# Side-chain changes in an antibody Fv designed against a Thermoprotei L7Ae-family protein

Target, the ribosomal protein L7Ae/L30e/S12e/Gadd45 domain-containing protein from Thermoprotei (possibly a single domain): MVRGMSWYVNYLANTLRRKYGVLGRVAARYVKAGFSVRVLKDVIVAQGKGMKYVITAAENPKEAVRLGSRVIEVAGKLGGVPVVALYGRARWGPIIGELRGIGVRVKLVRG

Starting Fv: VH: EVQLVQSGAEVKKPGESLKISCKGSGYDFTDSAIGWVRQMPGKGLEWMGIIFLSDSDTRYSPSFQGQVTISADKSISTAYLQWSSLKASDTAMYYCARLGVIVDDKSFWGQGTLVTVSS VL: DIQMTQSPSSLSASVGDRVTITCRASQSIRSFLNWYQQKPGKAPKLLIYAASSLQSGVPSRFSGSGSGTDFTLTISSLQPEDFATYYCQQFGYDPLTFGQGTKVEVK

Predicted starting complex, target first:
């Protein structure tokens, strides 16, 4: 049986949610998945499981492609895999293919 | 600049009480956790407990439950470790540590407080 | 409680050696493991966060790997300032626990 996470891990996740809005809520999911997480201005750097991910969060399709281009640039500088987290209940379908076409990984968060 | 500054070394007799302090500066003290770690002479590190400063929730390792009290005074950014009745076996170095704040990657430890309990 | 067992308890090494220290958890701790360095009379210093993330200001000769129960700290080319005691510490499950330490000594 898998134990529930420590109070300390939950504290870290809650701190991210309080401080960084949507980006923080995405970061908290990475913390709970066992990643080391840093918040750098408008991106998250998550390291773990042999990977480094550079993640931004889009709340609507209008900004998602711009954020995708931005995160590719930042990930190139940091040596990581660019990810756009699509946060919330927008209609994401049309944009997912476009994001993948420019070389960004896509993560749906609270679809 | 983030710092944790601990109170000075103590020489005590068995049965005396003691309260040592850990004062934080350079960060939002209430948006963090402070842990206490014991290191007996020549021995390894032992986790004693944590205080979560946002809600004052305190968690003890089983070996230390009922043996010490961890507390904080948020108004002066200070955490405390206290004994009601010291034993010779309490002789050790005691560290406070700020448990990682994800945005600030850096671990911060106090300089340590040496407590010597002897007749 | 989750027991953390380090191997070896001590080792002798020369400057330039590759040093490997292992840490085994009594249960899976996923990647919730830190590595610390401690020199005599000084507070511990965090080297590696969450199994593999190198802290800022820590030389790149330090690396960490592993997940689940088996973890490794590696120093690729030991330097004079690396003679110290190293501790692993799990933070995934309550209570937080340290390994017993590994002392790296001059050969």
């Amino acid at each position: 049986m898998v134990r529930g996470m420590s109070w300390y891990v939950n504290y870290l996740a809650n701190t991210l949610r309080r401080k960084y809005g949507v980006l923080g809520r995405v970061a908290a999911r990475y913390v709970k998945a066992g990643f080391s997480v840093r918040v750098l201005k408008d991106v998250i750097v998550a390291q773990g499981k042999g990977m480094k991910y550079v993640i931004t969060a889009a709340e609507n399709p209008k900004e998602a492609v711009r954020l995708g281009s931005r995160v590719i640039e930042v990930a190139g500088k940091l040596g990581g895999v660019p990810v756009v987290a699509l946060y919330g209940r927008a209609r994401w379908g049309p944009i997912i293919g476009e994001l993948r076409g420019i070389g960004v990984r896509v993560k749906l968060v609270r679809g | 600049e983030v710092q944790l500054v601990q109170s000075g070394a103590e020489v005590k007799k068995p049965g005396e009480s003691l309260k040592i302090s850990c004062k934080g500066s350079g960060y939002d003290f209430t948006d963090s956790a402070i842990g206490w770690v014991r290191q007996m002479p020549g021995k390894g590190l032992e986790w004693m407990g944590i205080i979560f400063l946002s809600d004052s929730d305190t968690r003890y390792s089983p070996s230390f439950q009922g043996q010490v009290t961890i507390s904080a005074d948020k108004s002066i950014s200070t955490a405390y470790l206290q004994w009601s009745s010291l034993k010779a076996s309490d002789t050790a170095m005691y560290y406070c540590a700020r448990l990682g704040v994800i945005v600030d990657d850096k671990s911060f430890w106090g300089q340590g407080t040496l407590v010597t309990v002897s007749s | 409680d989750i027991q953390m067992t380090q191997s070896p308890s001590s080792l002798s090494a020369s400057v330039g050696d590759r040093v490997t220290i292992t840490c085994r958890a009594s249960q899976s701790i996923r990647s919730f493991l830190n590595w610390y360095q401690q020199k005599p009379g000084k507070a511990p210093k965090l080297l590696i966060y969450a199994a593999s993330s190198l802290q800022s200001g820590v030389p790149s000769r330090f690396s960490g790997s592993g997940s689940g129960t088996d973890f490794t700290l590696t120093i690729s080319s030991l330097q004079p300032e690396d003679f110290a005691t190293y501790y692993c510490q799990q933070f995934g499950y309550d209570p937080l626990t340290f390994g017993q330490g590994t002392k790296v000594e001059v050969k």

The site comprises the target's N-terminal loop (Arg3 to Ser6), the following helix (Trp7 to Tyr20) and a helix-to-strand segment around Gly34. The heavy chain mainly faces the helix, while the light chain covers the loop and the segment. Binder residues carry H: (heavy) or L: (light), target residues have no prefix, and numbering is sequential along each chain. All structures and binding outcomes are computed, not measured.

## H:Ala33→Asp + H:Leu99→Met + L:Gly92→Phe + L:Asp94→Glu

In the starting design, the first incumbent, H:Ala33 (CDR-H1) grazes Tyr11 and H:Leu99 (CDR-H3) rests on Tyr8. In CDR-L3, L:Gly92 shares a backbone hydrogen bond with Ser6, while L:Asp94 touches Ser6 and bonds to the Trp7 backbone.

The predicted binding outlook is strongly negative, and the candidate is dropped. No reliable pose emerges, so contacts cannot identify the harmful change.

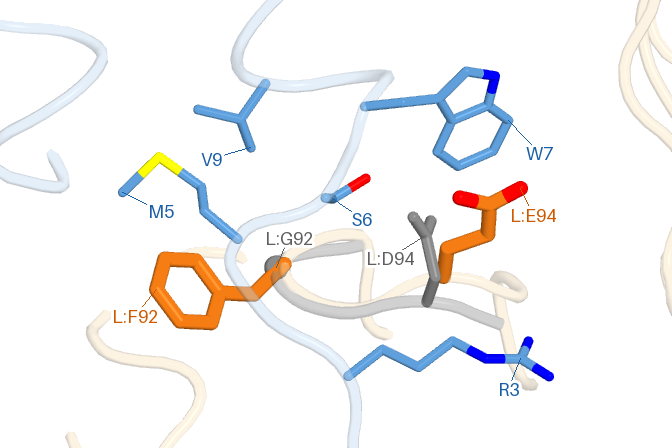
L:Asp94→Glu and L:Gly92→Phe near Met5, Ser6 and Trp7, with old side chains gray, new ones orange and target residues blue. Here and below, any dashes link polar atoms that lie close in one sampled model; the text goes by what most predictions agree on, which may be fewer bonds.

## H:Asp31→Tyr + H:Asp57→Phe + L:Phe32→Ile + L:Asp94→Trp

H:Asp31 (CDR-H1) forms salt bridges with Arg18 and Lys19. H:Asp57 (CDR-H2) and L:Asp94 both hydrogen-bond to Trp7, and L:Phe32 (CDR-L1) covers Met5, Val9 and Gly34.

Grafting these changes onto the incumbent greatly loosens its predicted grip, and they are discarded. The complex cannot be modelled with confidence. Replacing three carboxylates with aromatic rings may sacrifice polar contacts, though the loss of the L:Phe32 ring could also contribute.

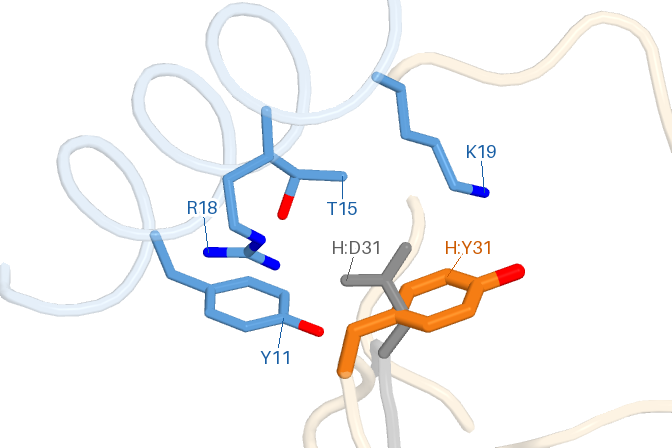
H:Asp31→Tyr laid onto the incumbent's pose, beside Tyr11, Thr15, Arg18 and Lys19.

## H:Asp57→Gly + H:Gly100→Arg + H:Val103→Ala + L:Phe32→Ile

In CDR-H3, the H:Gly100 backbone bonds to Tyr8 and H:Val103 brushes Val39. H:Asp57 holds Trp7, and L:Phe32 spans Met5, Val9 and Gly34.

The modelled interaction loses strength against the incumbent, which stays. H:Arg100 keeps the Tyr8 bond and adds one to Ser36, and H:Ala103 grazes Tyr20. However, H:Gly57 releases Trp7 and L:Ile32 retains only Gly34. The lost packing plausibly outweighs the new bond.

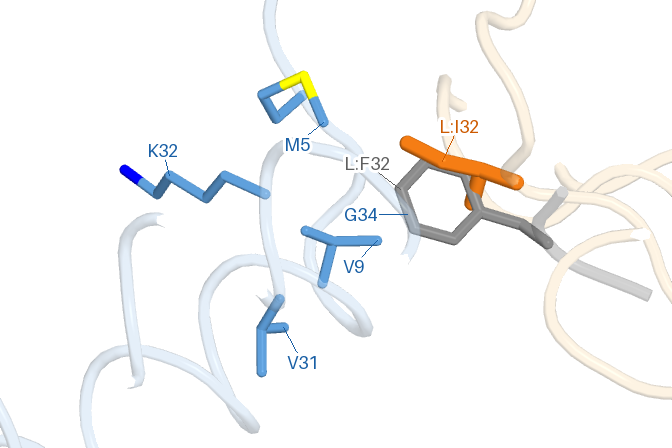
L:Phe32→Ile with Met5, Val9 and Gly34.

## H:Phe52→Ile + L:Phe32→Ser + L:Gly92→Thr

H:Phe52 (CDR-H2) sits among Trp7, Tyr8 and Tyr11. L:Phe32 lies over Met5, Val9 and Gly34, and L:Gly92 pairs with the Ser6 backbone.

The computed binding outlook is negative, so the incumbent stands. L:Thr92 preserves the backbone bond, but H:Ile52 misses Tyr8, L:Ser32 has no stable partner and L:Tyr93 loses Met5. New contacts from H:Ala33 to Tyr11 and from H:Ile50 to Trp7 apparently cannot replace two broad aromatic faces.

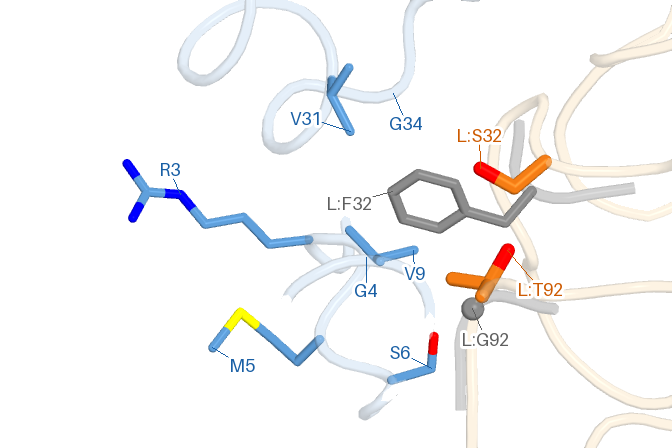
L:Gly92→Thr and L:Phe32→Ser with Met5, Ser6, Val9 and Gly34.

## H:Ile102→Thr + L:Phe32→Asn + L:Phe91→Tyr

H:Ile102 (CDR-H3) lightly touches Leu12. L:Phe91 (CDR-L3) bonds to Ser6 through its backbone and meets Tyr8 and Val9, adjoining the patch under L:Phe32.

Adding these changes sharply weakens the incumbent's expected hold, and none is kept. There is no trustworthy pose to inspect. A small polar amide may cover Met5 and Val9 poorly, but its effect is not isolated.

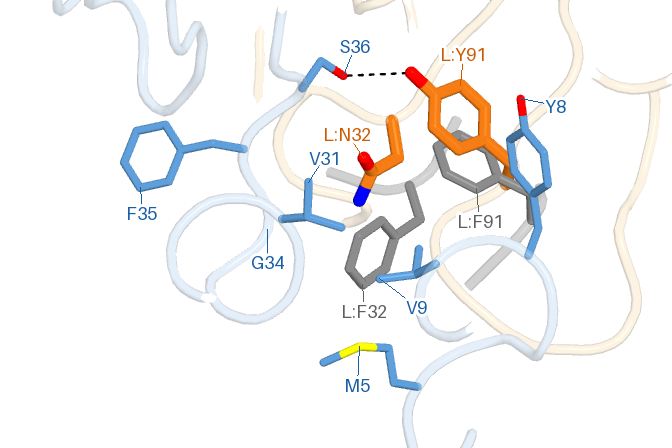
L:Phe91→Tyr and L:Phe32→Asn with Met5, Tyr8, Val9 and Gly34.

## H:Phe52→Val + H:Gly100→Trp + L:Asp94→Ile

H:Phe52 contacts Trp7, Tyr8 and Tyr11, H:Gly100 bonds to Tyr8, and L:Asp94 engages Ser6 and the Trp7 backbone.

This candidate's predicted interaction is far weaker than the incumbent's, and it is set aside. H:Trp100 keeps its bond and spreads across Tyr8, Tyr11, Leu12 and Thr15, yet H:Val52 loses Tyr8 and L:Tyr93 loses Met5. L:Ile94 touches Trp7 without bonding to it. Aspartate suits the exposed backbone amides at the start of a helix, a role that added hydrophobic contact probably cannot fill.

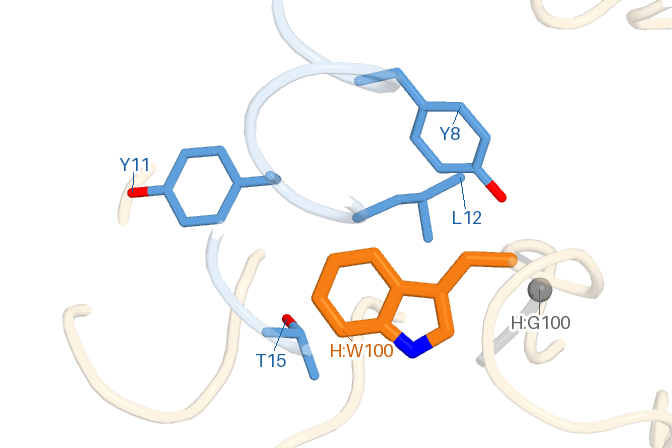
H:Gly100→Trp with Tyr8, Tyr11, Leu12 and Thr15.

## H:Asp31→Leu + H:Ala33→Thr + H:Ser54→Glu + L:Tyr93→Val

H:Asp31 pairs with Arg18 and Lys19, while H:Ala33 and H:Ser54 (CDR-H2) skim Tyr11. L:Tyr93 (CDR-L3) lies along Arg3, Gly4 and Met5.

The predicted binding outlook is roughly neutral, and the incumbent remains. H:Leu31 trades the salt bridges for Thr15 contact and a backbone bond to Tyr11. H:Thr33 reaches Trp7 and Tyr8, and H:Ile50 gains Trp7, whereas H:Glu54 finds no lasting partner and L:Val93 only grazes Ser6. Gains on the helix may offset the losses.

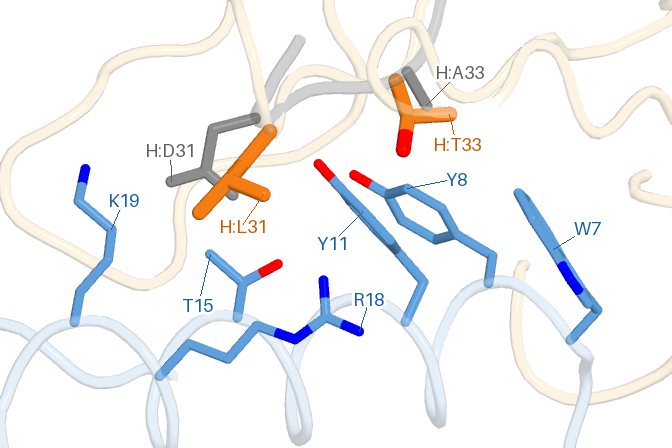
H:Asp31→Leu and H:Ala33→Thr with Trp7, Tyr8, Tyr11, Thr15, Arg18 and Lys19.

## H:Asp31→Ser + H:Ala33→Val + H:Ile102→Ser

H:Asp31 supplies the salt bridges to Arg18 and Lys19. H:Ala33 and H:Ile102 make marginal contact with Tyr11 and Leu12, respectively.

Grafting this set onto the incumbent leaves its computed grip about the same, and the set is not adopted. The H:Ser31 backbone bonds to Tyr11, H:Val33 meets Trp7 and Tyr11, and H:Ser102 still skims Leu12. Trp7 gains aliphatic neighbours but loses H:Arg59 and its bond to H:Asp57, while H:Phe52 leaves Tyr8. The salt bridges again appear replaceable by other contacts.

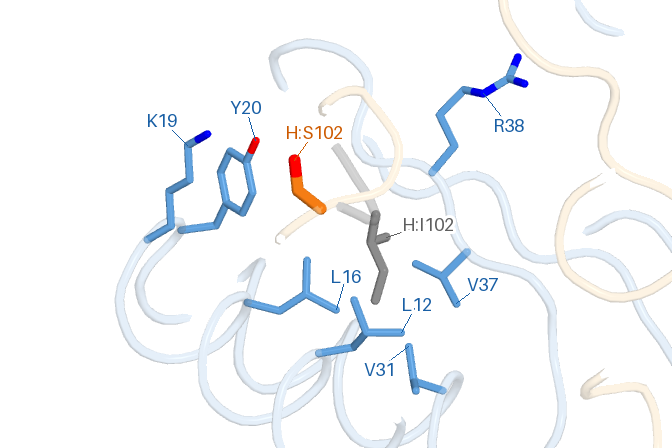
H:Ile102→Ser with Leu12, Leu16, Lys19 and Tyr20.

## L:Ser31→Gly + L:Ser53→Thr

L:Ser31 (CDR-L1) just reaches Gly34, and L:Ser53 (CDR-L2) hydrogen-bonds to Ser36 on the strand.

The modelled interaction gains strength, and this candidate becomes the incumbent. L:Thr53 keeps the bond and also presses against Ser36, while L:Gly31 remains peripheral. L:Phe32 gains Lys32, and H:Asp57 loses its bond to Trp7. Threonine's methyl group may add packing while preserving the hydroxyl, although glycine could also help by letting CDR-L1 settle.

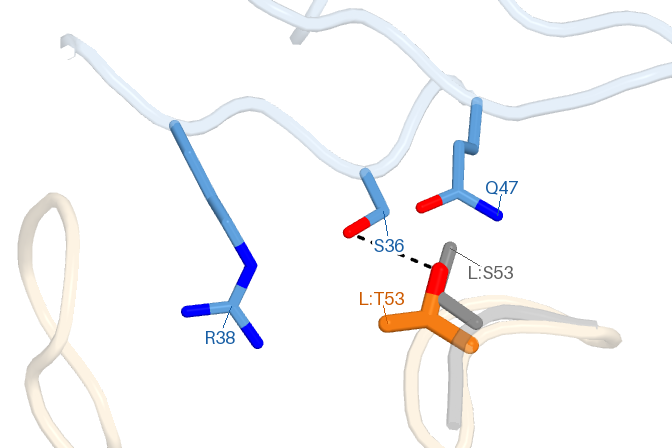
L:Ser53→Thr with Ser36, Arg38 and Gln47.

## H:Ser32→Gly + H:Arg59→Asn + L:Gly92→Trp + L:Tyr93→Phe

The H:Ser32 backbone (CDR-H1) bonds to Tyr11, and H:Arg59 (CDR-H2) leans on Trp7. L:Gly92 and L:Tyr93 together follow the target loop from Arg3 to Ser6.

The expected binding outlook is negative, and the candidate is rejected. Both heavy-chain contacts persist. L:Trp92 covers Gly4, Met5 and Val9 and bonds to the Met5 and Ser6 backbones, but L:Phe93 keeps only Gly4. Ser36 loses L:Ala50 and its bond to L:Thr53, and L:Phe32 loses Val31. Extra bulk at the loop may lever the light chain away from the strand.

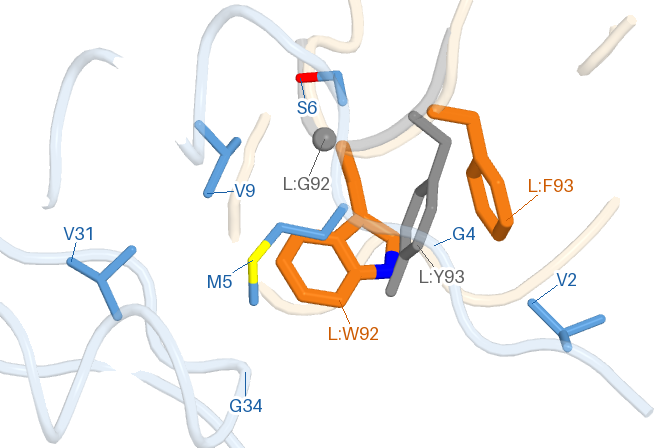
L:Gly92→Trp and L:Tyr93→Phe near Gly4, Met5, Ser6 and Val9, with the old binder laid onto the new pose.

## H:Asp104→Ser + L:Ala50→Gly

H:Asp104 (CDR-H3) forms a salt bridge with Arg38, and L:Ala50 (CDR-L2) abuts Ser36.

Introducing the pair leaves the predicted hold essentially unchanged, so the incumbent is retained. H:Ser104 still touches Arg38, while L:Gly50 scarcely reaches Ser36. H:Ile102 gains hydrophobic contact with Leu16 and Tyr20, which may compensate.

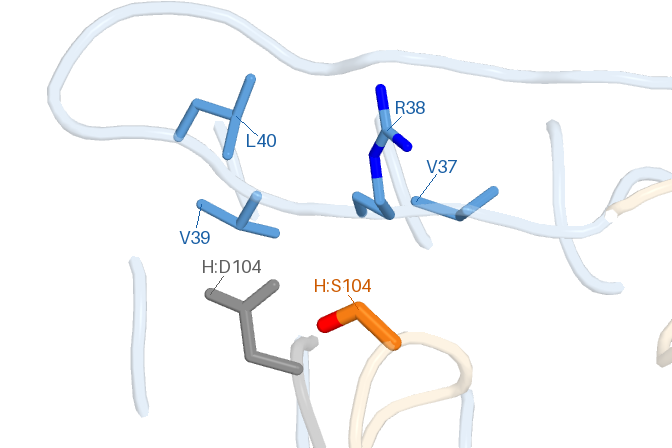
H:Asp104→Ser with Val37, Arg38, Val39 and Leu40.

## L:Gln27→Leu + L:Phe32→His + L:Gly92→Leu

L:Gln27 (CDR-L1) brushes Arg3. L:Phe32 now contacts Met5, Val9, Val31, Lys32 and Gly34, and L:Gly92 bonds to Ser6.

The computed interaction gains strength over the incumbent, and all three changes carry forward. L:His32 stays on Gly34 and hydrogen-bonds to the Val31 backbone. L:Leu92 keeps the Ser6 bond and takes over Met5 from L:Tyr93, while L:Leu27 remains marginal. A flat ring with polar nitrogens plausibly suits the exposed backbone here, though histidine cannot be credited alone.

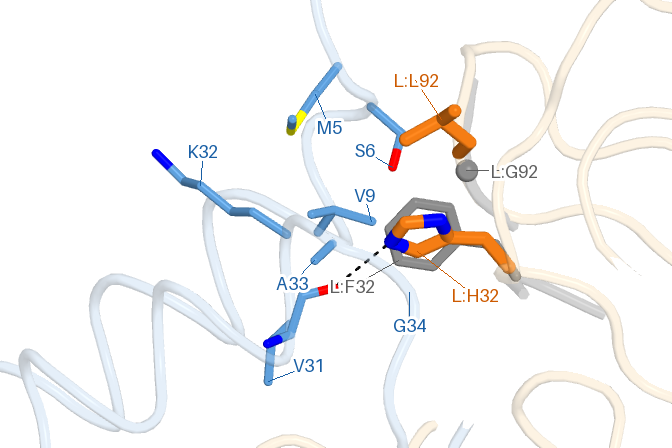
L:Phe32→His and L:Gly92→Leu with Met5, Ser6, Val31 and Gly34.

## H:Asp57→Tyr + L:Gly31→Val + L:His32→Met

H:Asp57 rests against Trp7, L:Gly31 skims Ala33 and Gly34, and L:His32 engages Gly34 and the Val31 backbone.

The modelled binding outlook is strongly negative, leaving the incumbent in place. L:Val31 reaches Phe35, but L:Met32 touches Gly34 without the Val31 bond, and L:Thr53 loses its packing against Ser36. H:Tyr57 and H:Arg59 disengage from Trp7 as H:Leu99 and L:Leu96 move in. Loss of the polar ring and disturbance around Trp7 may both contribute.

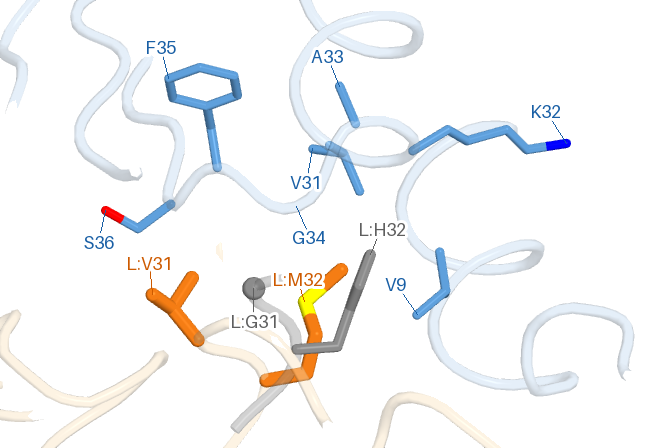
L:His32→Met and L:Gly31→Val with Val31, Ala33, Gly34 and Phe35.

## H:Ala33→Val + H:Asp55→Glu + L:Phe91→Tyr + L:Leu92→Gly

Neither H:Ala33 nor H:Asp55 (CDR-H2) consistently touches the target in the incumbent. L:Phe91 contacts Tyr8 and Val9, L:Leu92 contacts Met5, and both backbones bond to Ser6.

Grafting these changes improves the predicted grip, giving a new incumbent. H:Val33 and H:Glu55 both reach Tyr11. L:Tyr91 reproduces the phenylalanine's contacts, and the restored L:Gly92 keeps its bond. L:Arg30 and L:Tyr93 regain Met5, and L:His32 adds Val9. Fuller enclosure of Tyr11 and a closer light-chain fit are both plausible causes.

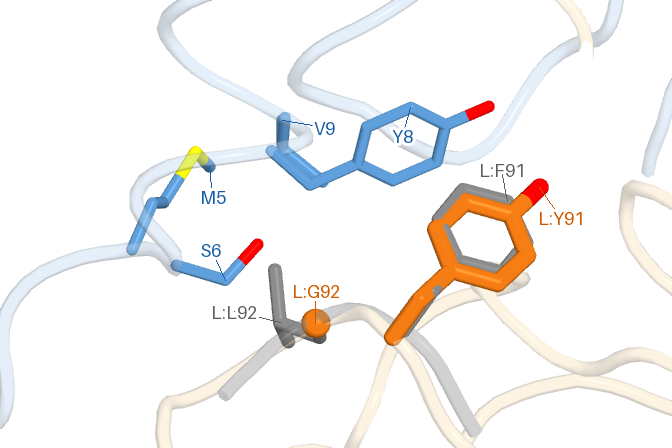
L:Phe91→Tyr and L:Leu92→Gly with Met5, Ser6, Tyr8 and Val9.

## L:Arg30→Ser + L:Gly92→Glu

L:Arg30 (CDR-L1) stretches across Met5 and Ala33, and L:Gly92 pairs with the Ser6 backbone.

The predicted interaction loses strength against the incumbent, and the pair is dropped. L:Ser30 bonds to the Ala33 backbone and L:Glu92 keeps the Ser6 bond. However, neither L:Ser30 nor L:Tyr93 covers Met5, and L:His32 loses a bond to the Gly34 backbone. These losses probably outweigh the new bond.

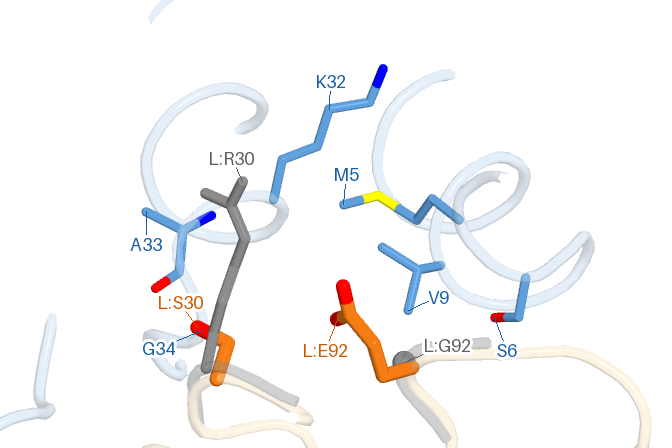
L:Arg30→Ser and L:Gly92→Glu with Met5, Ser6, Ala33 and Gly34.

## The resulting design

The best design carries H:Ala33→Val + H:Asp55→Glu + L:Gln27→Leu + L:Ser31→Gly + L:Phe32→His + L:Ser53→Thr + L:Phe91→Tyr. Its interface is modelled with confidence, and its predicted binding is far better than that of the starting Fv.

Final Fv: VH: EVQLVQSGAEVKKPGESLKISCKGSGYDFTDSVIGWVRQMPGKGLEWMGIIFLSESDTRYSPSFQGQVTISADKSISTAYLQWSSLKASDTAMYYCARLGVIVDDKSFWGQGTLVTVSS VL: DIQMTQSPSSLSASVGDRVTITCRASLSIRGHLNWYQQKPGKAPKLLIYAASTLQSGVPSRFSGSGSGTDFTLTISSLQPEDFATYYCQQYGYDPLTFGQGTKVEVK

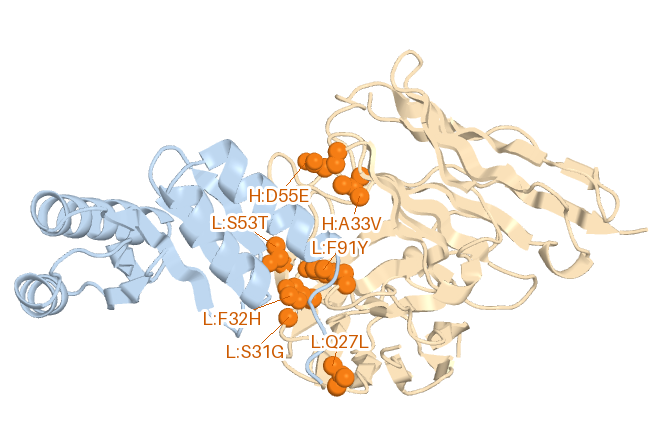
The final complex, with the target pale blue, the binder pale orange and side chains that differ from the start as orange spheres.

## What the predictions favor

Because every candidate combines changes, preferences at single positions are inferences. On the helix, the predictions favor enclosing Trp7, Tyr8 and Tyr11 with aromatic rings at H:52 and L:91, a compact hydrophobic residue such as valine at H:33, and the longer reach of glutamate at H:55. Near Gly34 they favor a ring at L:32, particularly histidine, which can bond to the target backbone. Threonine at L:53 offers Ser36 both a hydroxyl and packing.

Along the N-terminal loop, they favor L:Arg30 and L:Tyr93 around Met5, and L:Asp94 at the Trp7 backbone. L:92 binds Ser6 through its own backbone, so glycine suffices, although leucine is accommodated. The salt bridges from H:Asp31 and H:Asp104 appear exchangeable for other contacts.

The predictions disfavor non-aromatic residues at L:32 or H:52, and replacement of L:Asp94 or H:Asp57. They also disfavor very large side chains at H:100 or L:92, where any added contacts come alongside losses elsewhere in the interface.